Mutating a nanobody against a bacterial SpoVG family protein

The nanobody in this study covered a mostly helical surface of its target, a bacterial SpoVG family protein. Small and greasy side chains lay there among glutamines, glutamates and arginines, and a neighbouring strand extended the site. All structures were predictions, and every verdict on binding was drawn from them without any measurement.

Target sequence: MNITEVHVRMNARGKLRAFASITIDGWFVVRGLKVIEKVTGDLFVAMPTRDDNGRDICHPVHQQGRAYLTERVLAAYETTARGARDRDRQPTEGAQPQADA

Starting nanobody: EVQLAESGGGLVEPGGSLRLSCAASGRTDTIVSMGWGRQAPGKQRELVATIFGSGVRNYVDSVKGRFTISRDNAKNTVYLQMNSLKPEDTAVYYCNARSLDGSGTAKSSWGQGTQVTVSS

The predicted pose of the binder on its target:
Amino acid sequence: MNITEVHVRMNARGKLRAFASITIDGWFVVRGLKVIEKVTGDLFVAMPTRDDNGRDICHPVHQQGRAYLTERVLAAYETTARGARDRDRQPTEGAQPQADA
Amino acid sequence: EVQLAESGGGLVEPGGSLRLSCAASGRTDTIVSMGWGRQAPGKQRELVATIFGSGVRNYVDSVKGRFTISRDNAKNTVYLQMNSLKPEDTAVYYCNARSLDGSGTAKSSWGQGTQVTVSS
Repeated sequence: MNITEVHVRMNARGKLRAFASITIDGWFVVRGLKVIEKVTGDLFVAMPTRDDNGRDICHPVHQQGRAYLTERVLAAYETTARGARDRDRQPTEGAQPQADA
Repeated sequence: EVQLAESGGGLVEPGGSLRLSCAASGRTDTIVSMGWGRQAPGKQRELVATIFGSGVRNYVDSVKGRFTISRDNAKNTVYLQMNSLKPEDTAVYYCNARSLDGSGTAKSSWGQGTQVTVSS
């Protein structure tokens, strides 16, 4: 099983830093992942959850699988976060849609 | 649960080079990323380079083009090649590893640090 794509959308405020989706083997997508900053500053990649009780809809079944998923999402998150910071330093004409806050 | 041992610091003239090494031991099976942070006198520690298992590398702007992070997965060892060193690079450099704890949080571990001094 390979994660073949990761898409990250930055969140402008709060401890919820970003939303993510992953594509598995090029043909199956999981949406609704979140990058959450704990009070310690450490990051947690949360699985998509039910609206009514917060239980995970899906999740890795072992620690290596969770580490793999977490690695792929955080790698994309950090790349996206740096790109967003660089754009804040430059004049941005017509780039309003990147500020989804 | 993850132990980190840095080496390679020292005193170097401006424009010089140093190579830092960091070996990880202990629970290395849940490592998500490895990297390097630095702390200059009177400043907060900052991550300057990160490498993920996928090979993705991230750098802060102040070191891009001068520093290169690399990883030997077989040895759980990361390296920081520092070229074109400047006096503002003077700091204690700390190895960083992020690994999952029992709750799935990617928790940072830091080494003891190695001093890098860039001066005439």

Residues are numbered sequentially along each chain, not by an antibody scheme. In the starting model, the nanobody's CDR1 loop placed Thr30 on the target's Gln63 and Val32 on its Thr70 and Glu71. In CDR2, Phe52 rested on the target's Glu71, Leu74, Ala75 and Glu78, while Gly53 and Ser54 hydrogen-bonded to that same Glu71.

From CDR3, Arg98 formed a salt bridge with the target's Glu78, Leu100 lay against its Arg66, Ala67 and Thr70, and Ala106 paired backbone to backbone with its strand residue Leu43. The framework's Asp61 reached the target's Arg82 and Arg89. Each trial mutated the best nanobody so far, called the parent, and was judged against it.

The first trial combined V32I in CDR1 with G53L in CDR2 and gave a poorer predicted binder. Ile32 touched the target's Ala67 instead of Thr70 and Glu71, while Leu53 kept the backbone hydrogen bond to Glu71. Elsewhere, the nanobody's Thr50 and Asn58 gained hydrogen bonds, but its Val56 left the target's Ala75 and its Asp61 lost the salt bridge to Arg82. The extra bulk may have disturbed the fit, though neither mutation could be blamed individually.

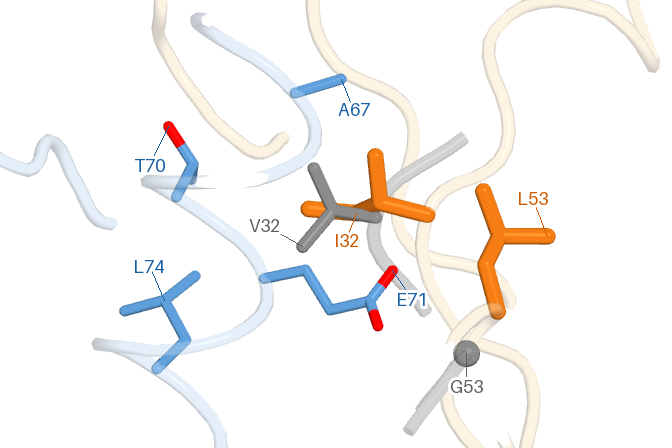
V32I and G53L near the target's Ala67, Thr70, Glu71 and Leu74, with old side chains in gray, new ones in orange and target residues in blue. Only one of the repeated predictions is pictured each time, with dashes for its possible hydrogen bonds; only those that persist from model to model count as bonds in the text.

K107Y, in CDR3, made a far poorer predicted binder. Lys107 had only grazed the target's Asp42, yet with tyrosine there the nanobody could not be placed reliably. Losing a positive charge near an acid may have mattered, but so faint a contact hardly explained the size of the drop.

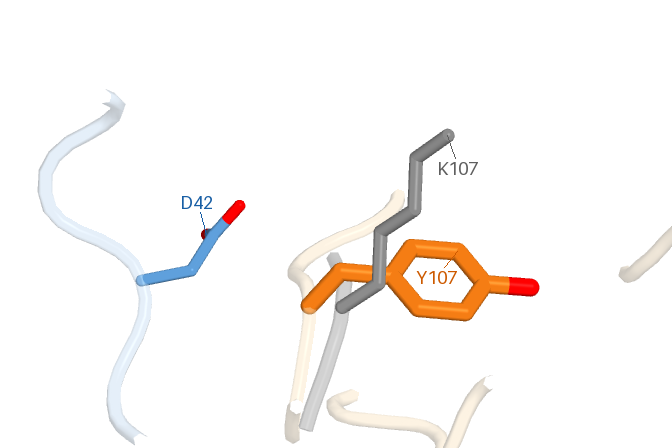
K107Y beside the target's Asp42.

With D101T, also in CDR3, the nanobody became a far poorer predicted binder. Asp101 had merely brushed the target's Gln63, and the variant had no dependable binding position. The contacts offered no reason, although aspartates often help to shape loops.

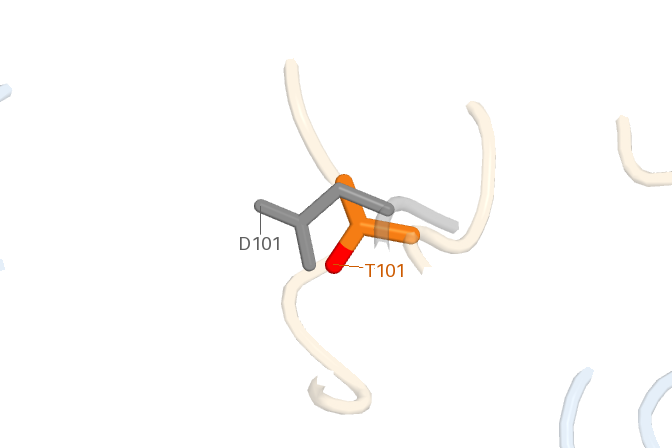
D101T, with no target residue close enough to be drawn.

Pairing N58R in CDR2 with G104D in CDR3 produced a far poorer predicted binder. Asn58 had been loosely near the target's Glu78, Thr79 and Arg82, and Gly104 near its Phe44 and Arg66. No convincing complex emerged. Arginine may have been repelled by Arg82, or the loop may have needed glycine's flexibility.

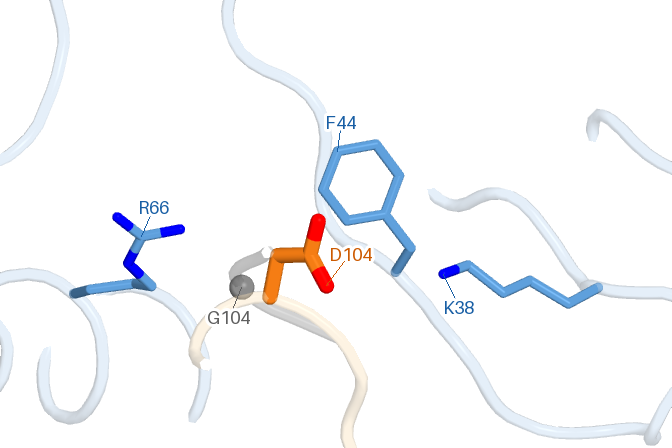
G104D with the target's Lys38, Phe44 and Arg66.

N58L on its own yielded a better predicted binder. Where asparagine had made only glancing contact, leucine settled against the target's Glu78 and Arg82. Both have stretches of hydrocarbon beneath their charged tips, which probably suited a nonpolar neighbour. This variant became the parent.

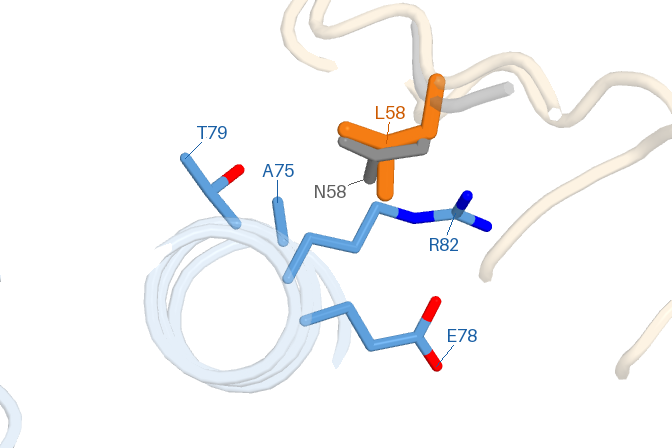
N58L with the target's Ala75, Glu78, Thr79 and Arg82.

The next trial joined F52Y in CDR2 to A106V in CDR3, and the result was a poorer predicted binder. Tyr52 stayed on the target's Glu71, Leu74 and Ala75 but lost Glu78. Val106 kept the backbone bond to the target's Leu43 and added packing there, while the nanobody's Thr105 and Lys107 gained polar links to Lys38 and Asp42. These gains along the strand apparently did not make up for the altered fit on the helix.

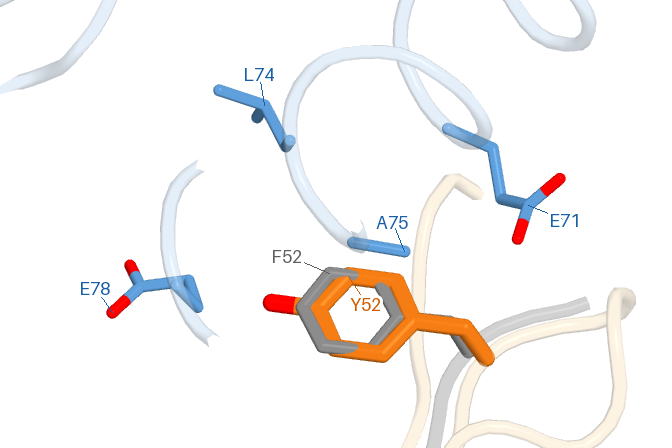
F52Y with the target's Glu71, Leu74, Ala75 and Glu78.

G53V and R57K, both in CDR2, together made a better predicted binder. Val53 preserved the backbone hydrogen bond to the target's Glu71 and also pressed against that residue, and the nanobody's Val32 picked up the target's Ala67. Neither arginine nor lysine at position 57 touched the target consistently. Valine was thus the likelier contributor, though it was not tested alone. Both mutations were carried forward.

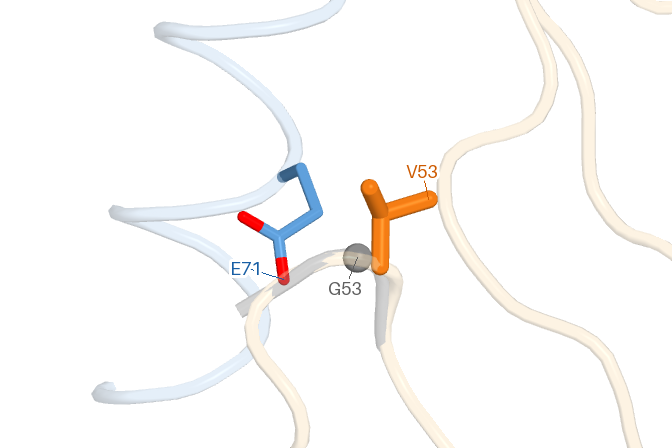
G53V beside the target's Glu71.

A far poorer predicted binder came from L100M in CDR3. Leu100 had nestled against the target's Arg66, Ala67 and Thr70, whereas the methionine variant found no trustworthy placement. Both side chains are hydrophobic, so the site probably depended on leucine's branched, less flexible shape.

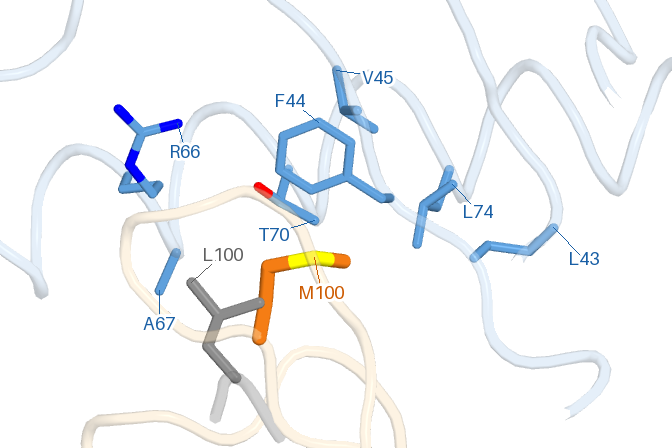
L100M, laid onto the parent's pose, with the target's Leu43, Arg66, Ala67, Thr70 and Leu74.

S54E in CDR2 with D101K in CDR3 gave a far poorer predicted binder. Ser54 had hydrogen-bonded to the target's Glu71 through both backbone and side chain, and Asp101 had skimmed its Gln63. The variant's position was left uncertain. One acid facing another was a plausible cause, but replacing Asp101 had already been costly by itself.

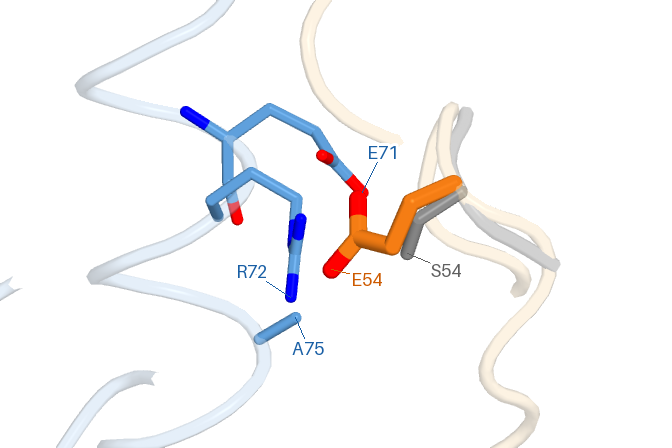
S54E, laid onto the parent's pose, with the target's Glu71, Arg72 and Ala75.

S54R alone was a poorer predicted binder. Arg54 retained the backbone bond to the target's Glu71 and leaned on Tyr68 and Glu71, but serine's side-chain hydrogen bond was gone and no salt bridge replaced it. A short hydroxyl seemed to serve this glutamate better than a long side chain of opposite charge.

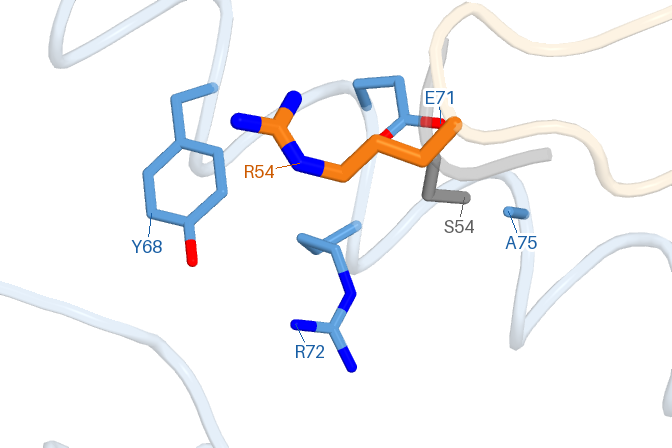
S54R with the target's Tyr68, Glu71, Arg72 and Ala75.

When V32N in CDR1 was combined with G104F in CDR3, a far poorer predicted binder resulted, with no reliable docking position. Val32 had covered the target's Ala67, Thr70 and Glu71, and Gly104 had lain just within reach of its Phe44 and Arg66. Either a polar amide at a packing position or a large ring in place of glycine could have been responsible.

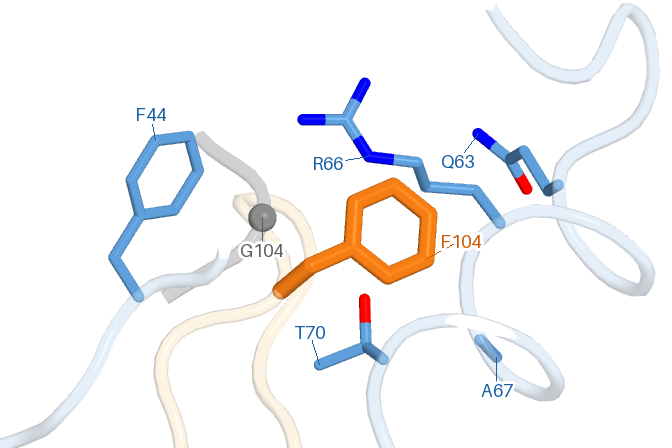
G104F with the target's Phe44, Gln63, Arg66, Ala67 and Thr70.

F52Y, now without a companion, gave a far poorer predicted binder. Phenylalanine's contacts with the target's Glu71, Leu74, Ala75 and Glu78 gave way to an ill-defined complex. Tyrosine adds only a hydroxyl, which may have been hard to accommodate here. The earlier Tyr52 variant had kept its placement, so the severity seemed to depend on the surrounding sequence.

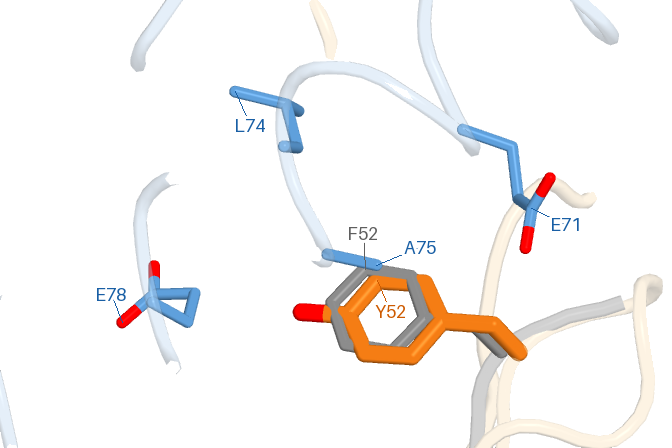
F52Y with the target's Glu71, Leu74, Ala75 and Glu78.

Tested singly, V32I in CDR1 made the nanobody a far poorer predicted binder. Isoleucine held on to the target's Glu71 but lost Ala67 and Thr70, and a new hydrogen bond from the nanobody's Thr105 to the target's Lys38 did not compensate. A larger side chain that touched less suggested a space closely matched to valine.

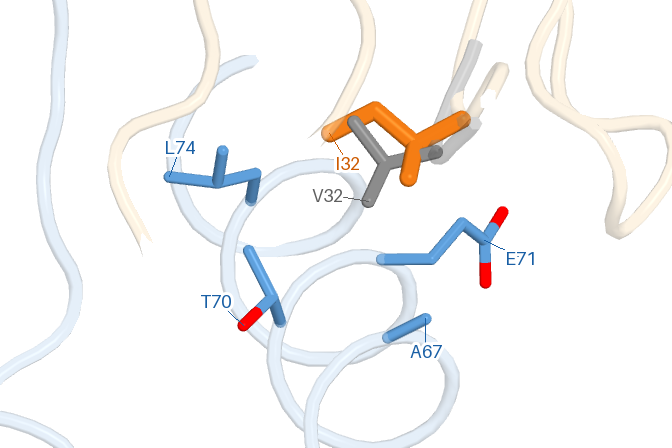
V32I with the target's Ala67, Thr70, Glu71 and Leu74.

The CDR2 pair S54P and L58D led to a far poorer predicted binder that could not be positioned with confidence. Proline has neither the backbone NH nor the hydroxyl that Ser54 could offer the target's Glu71. Aspartate put a negative charge where Leu58 had by then been resting on the target's Glu78 and Thr79. Either could have caused the loss.

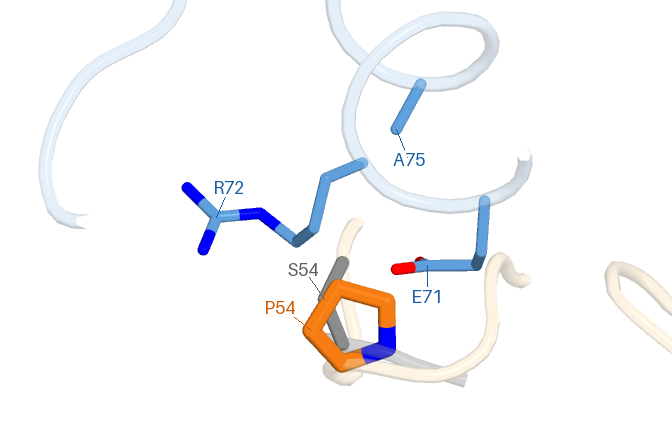
S54P, laid onto the parent's pose, with the target's Glu71, Arg72 and Ala75.

T30L in CDR1 and G102S in CDR3 delivered a better predicted binder. Leu30 reached both Gln63 and Gln64 of the target, where threonine had met only Gln63. Ser102 lightly touched Gln63, whereas glycine had made no lasting contact. The nanobody's Asp29 gained a hydrogen bond to Gln64 and the backbone of its Asp101 gained one to Gln63, although Val32 let go of Ala67. Fuller coverage of the glutamines probably helped, with the credit undivided between the mutations. Both entered the parent.

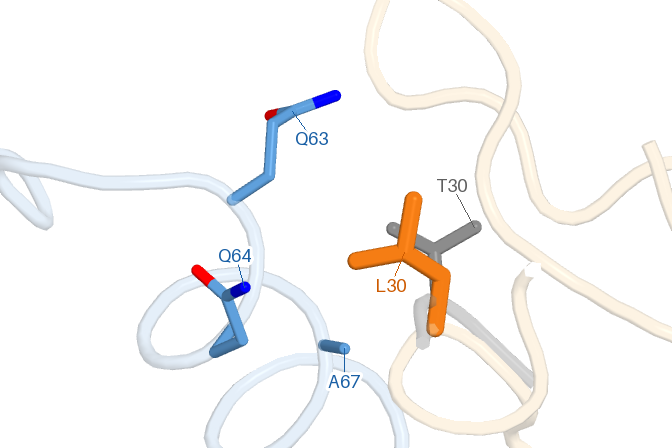
T30L with the target's Gln63, Gln64 and Ala67.

S108N in CDR3 left an essentially equivalent predicted binder. Asparagine formed a hydrogen bond to the target's Asp42, which serine had scarcely reached. An exposed bond may gain little over bonding to water, and the mutation was not kept.

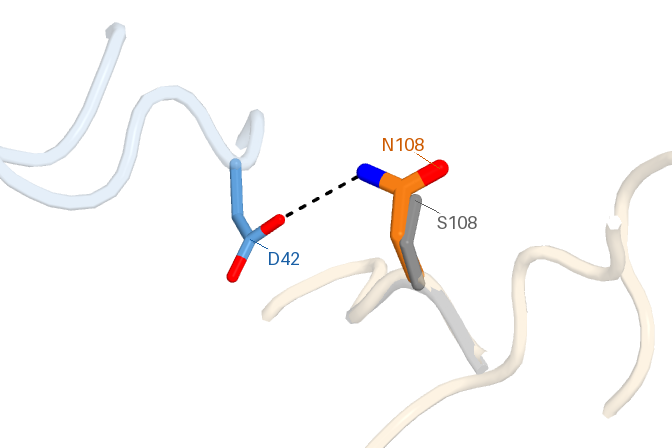
S108N beside the target's Asp42.

F52N in CDR2 resulted in a far poorer predicted binder, with no credible placement on the target. A small polar amide presumably could not replace the broad nonpolar face that phenylalanine had laid across the target's Glu71, Leu74, Ala75 and Glu78.

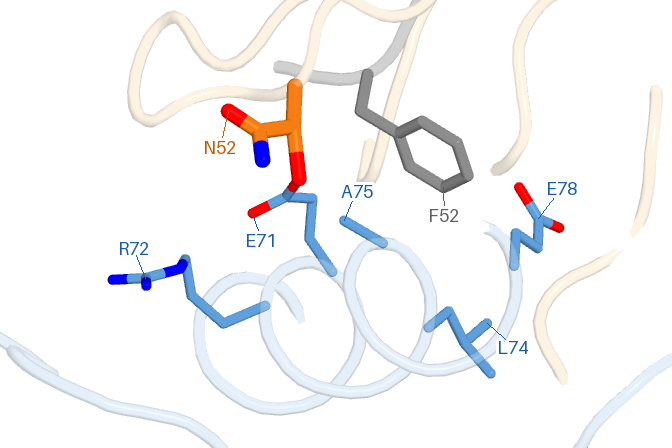
F52N with the target's Glu71, Arg72, Leu74, Ala75 and Glu78.

Combining V32P in CDR1 with A106I in CDR3 gave a far poorer predicted binder, and the nanobody moved on the target. Pro32 traded the target's Thr70 for Ala67 while keeping Glu71. Ile106 lay on Thr70 and Glu71 instead of pairing with the backbone of Leu43. The nanobody's Phe52 slid from Leu74 and Glu78 to Arg72, and its Asp29 lost the bond to Gln64. New hydrogen bonds from its Ser33 and Ser54 apparently could not offset the displaced anchors.

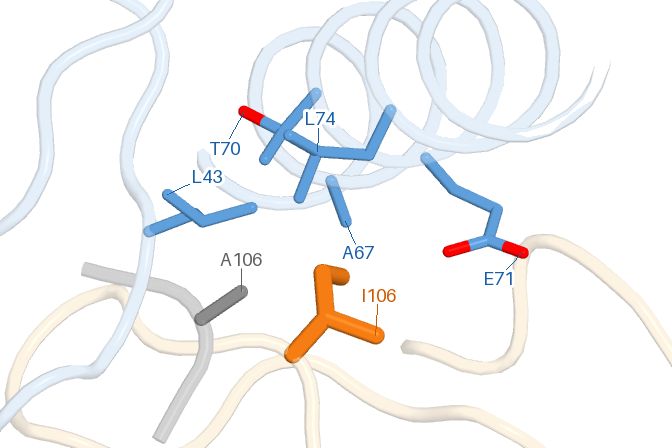
A106I with the target's Leu43, Ala67, Thr70, Glu71 and Leu74.

After D29S in CDR1, the nanobody was a comparable predicted binder. Asp29 had hydrogen-bonded to and rested on the target's Gln64, which serine only just touched. That contact therefore seemed dispensable, and the parent stayed unchanged.

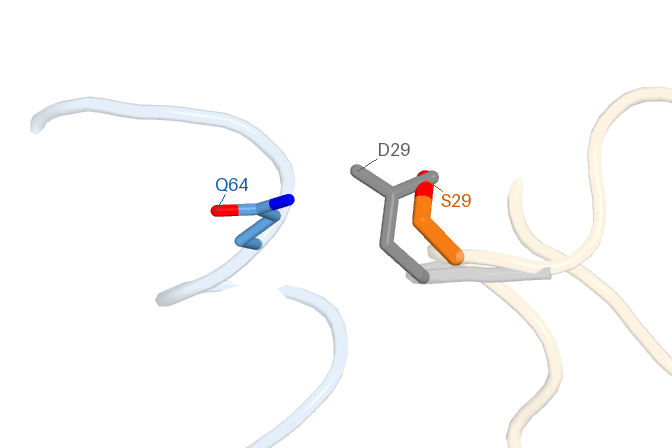
D29S beside the target's Gln64.

The best design overall carried T30L, G53V, R57K, N58L and G102S. It was a far better predicted binder than the starting nanobody, and its interface was modelled with confidence.

Final nanobody: EVQLAESGGGLVEPGGSLRLSCAASGRTDLIVSMGWGRQAPGKQRELVATIFVSGVKLYVDSVKGRFTISRDNAKNTVYLQMNSLKPEDTAVYYCNARSLDSSGTAKSSWGQGTQVTVSS

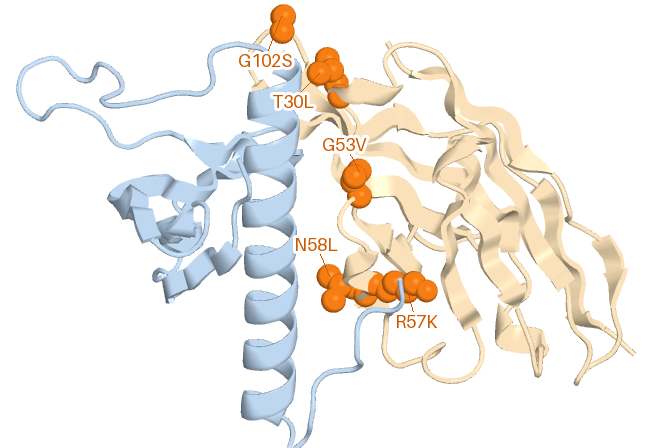
The whole final complex, with the target in pale blue, the nanobody in pale orange and side chains that differ from the start as orange spheres.

For this target, the predictions favored a closely fitted nonpolar core on the helical surface: the nanobody's Phe52 over the target's Leu74 and Ala75, Val32 on Thr70 and Glu71, and Leu100 on Arg66, Ala67 and Thr70. Even conservative replacements fared badly at these positions. The target's Glu71 was best served by the CDR2 backbone and the small hydroxyl of Ser54. The nanobody's Arg98 and Asp61 ended in salt bridges to Glu78 and Arg82, and Ala106 in a backbone bond to Leu43, though none was mutated alone.

Around that core, the predictions favored moderate aliphatic side chains against the target's long polar ones: leucine at nanobody position 58 and, each within a pair of mutations, valine at 53 and leucine at 30. Hydrogen bonds at positions 29 and 108 made little difference. The changes to avoid were reshaping the core, removing the serine at 54, and replacing Asp101, Lys107 or possibly Gly104, whose light contacts were a poor guide to the predicted cost of mutating them.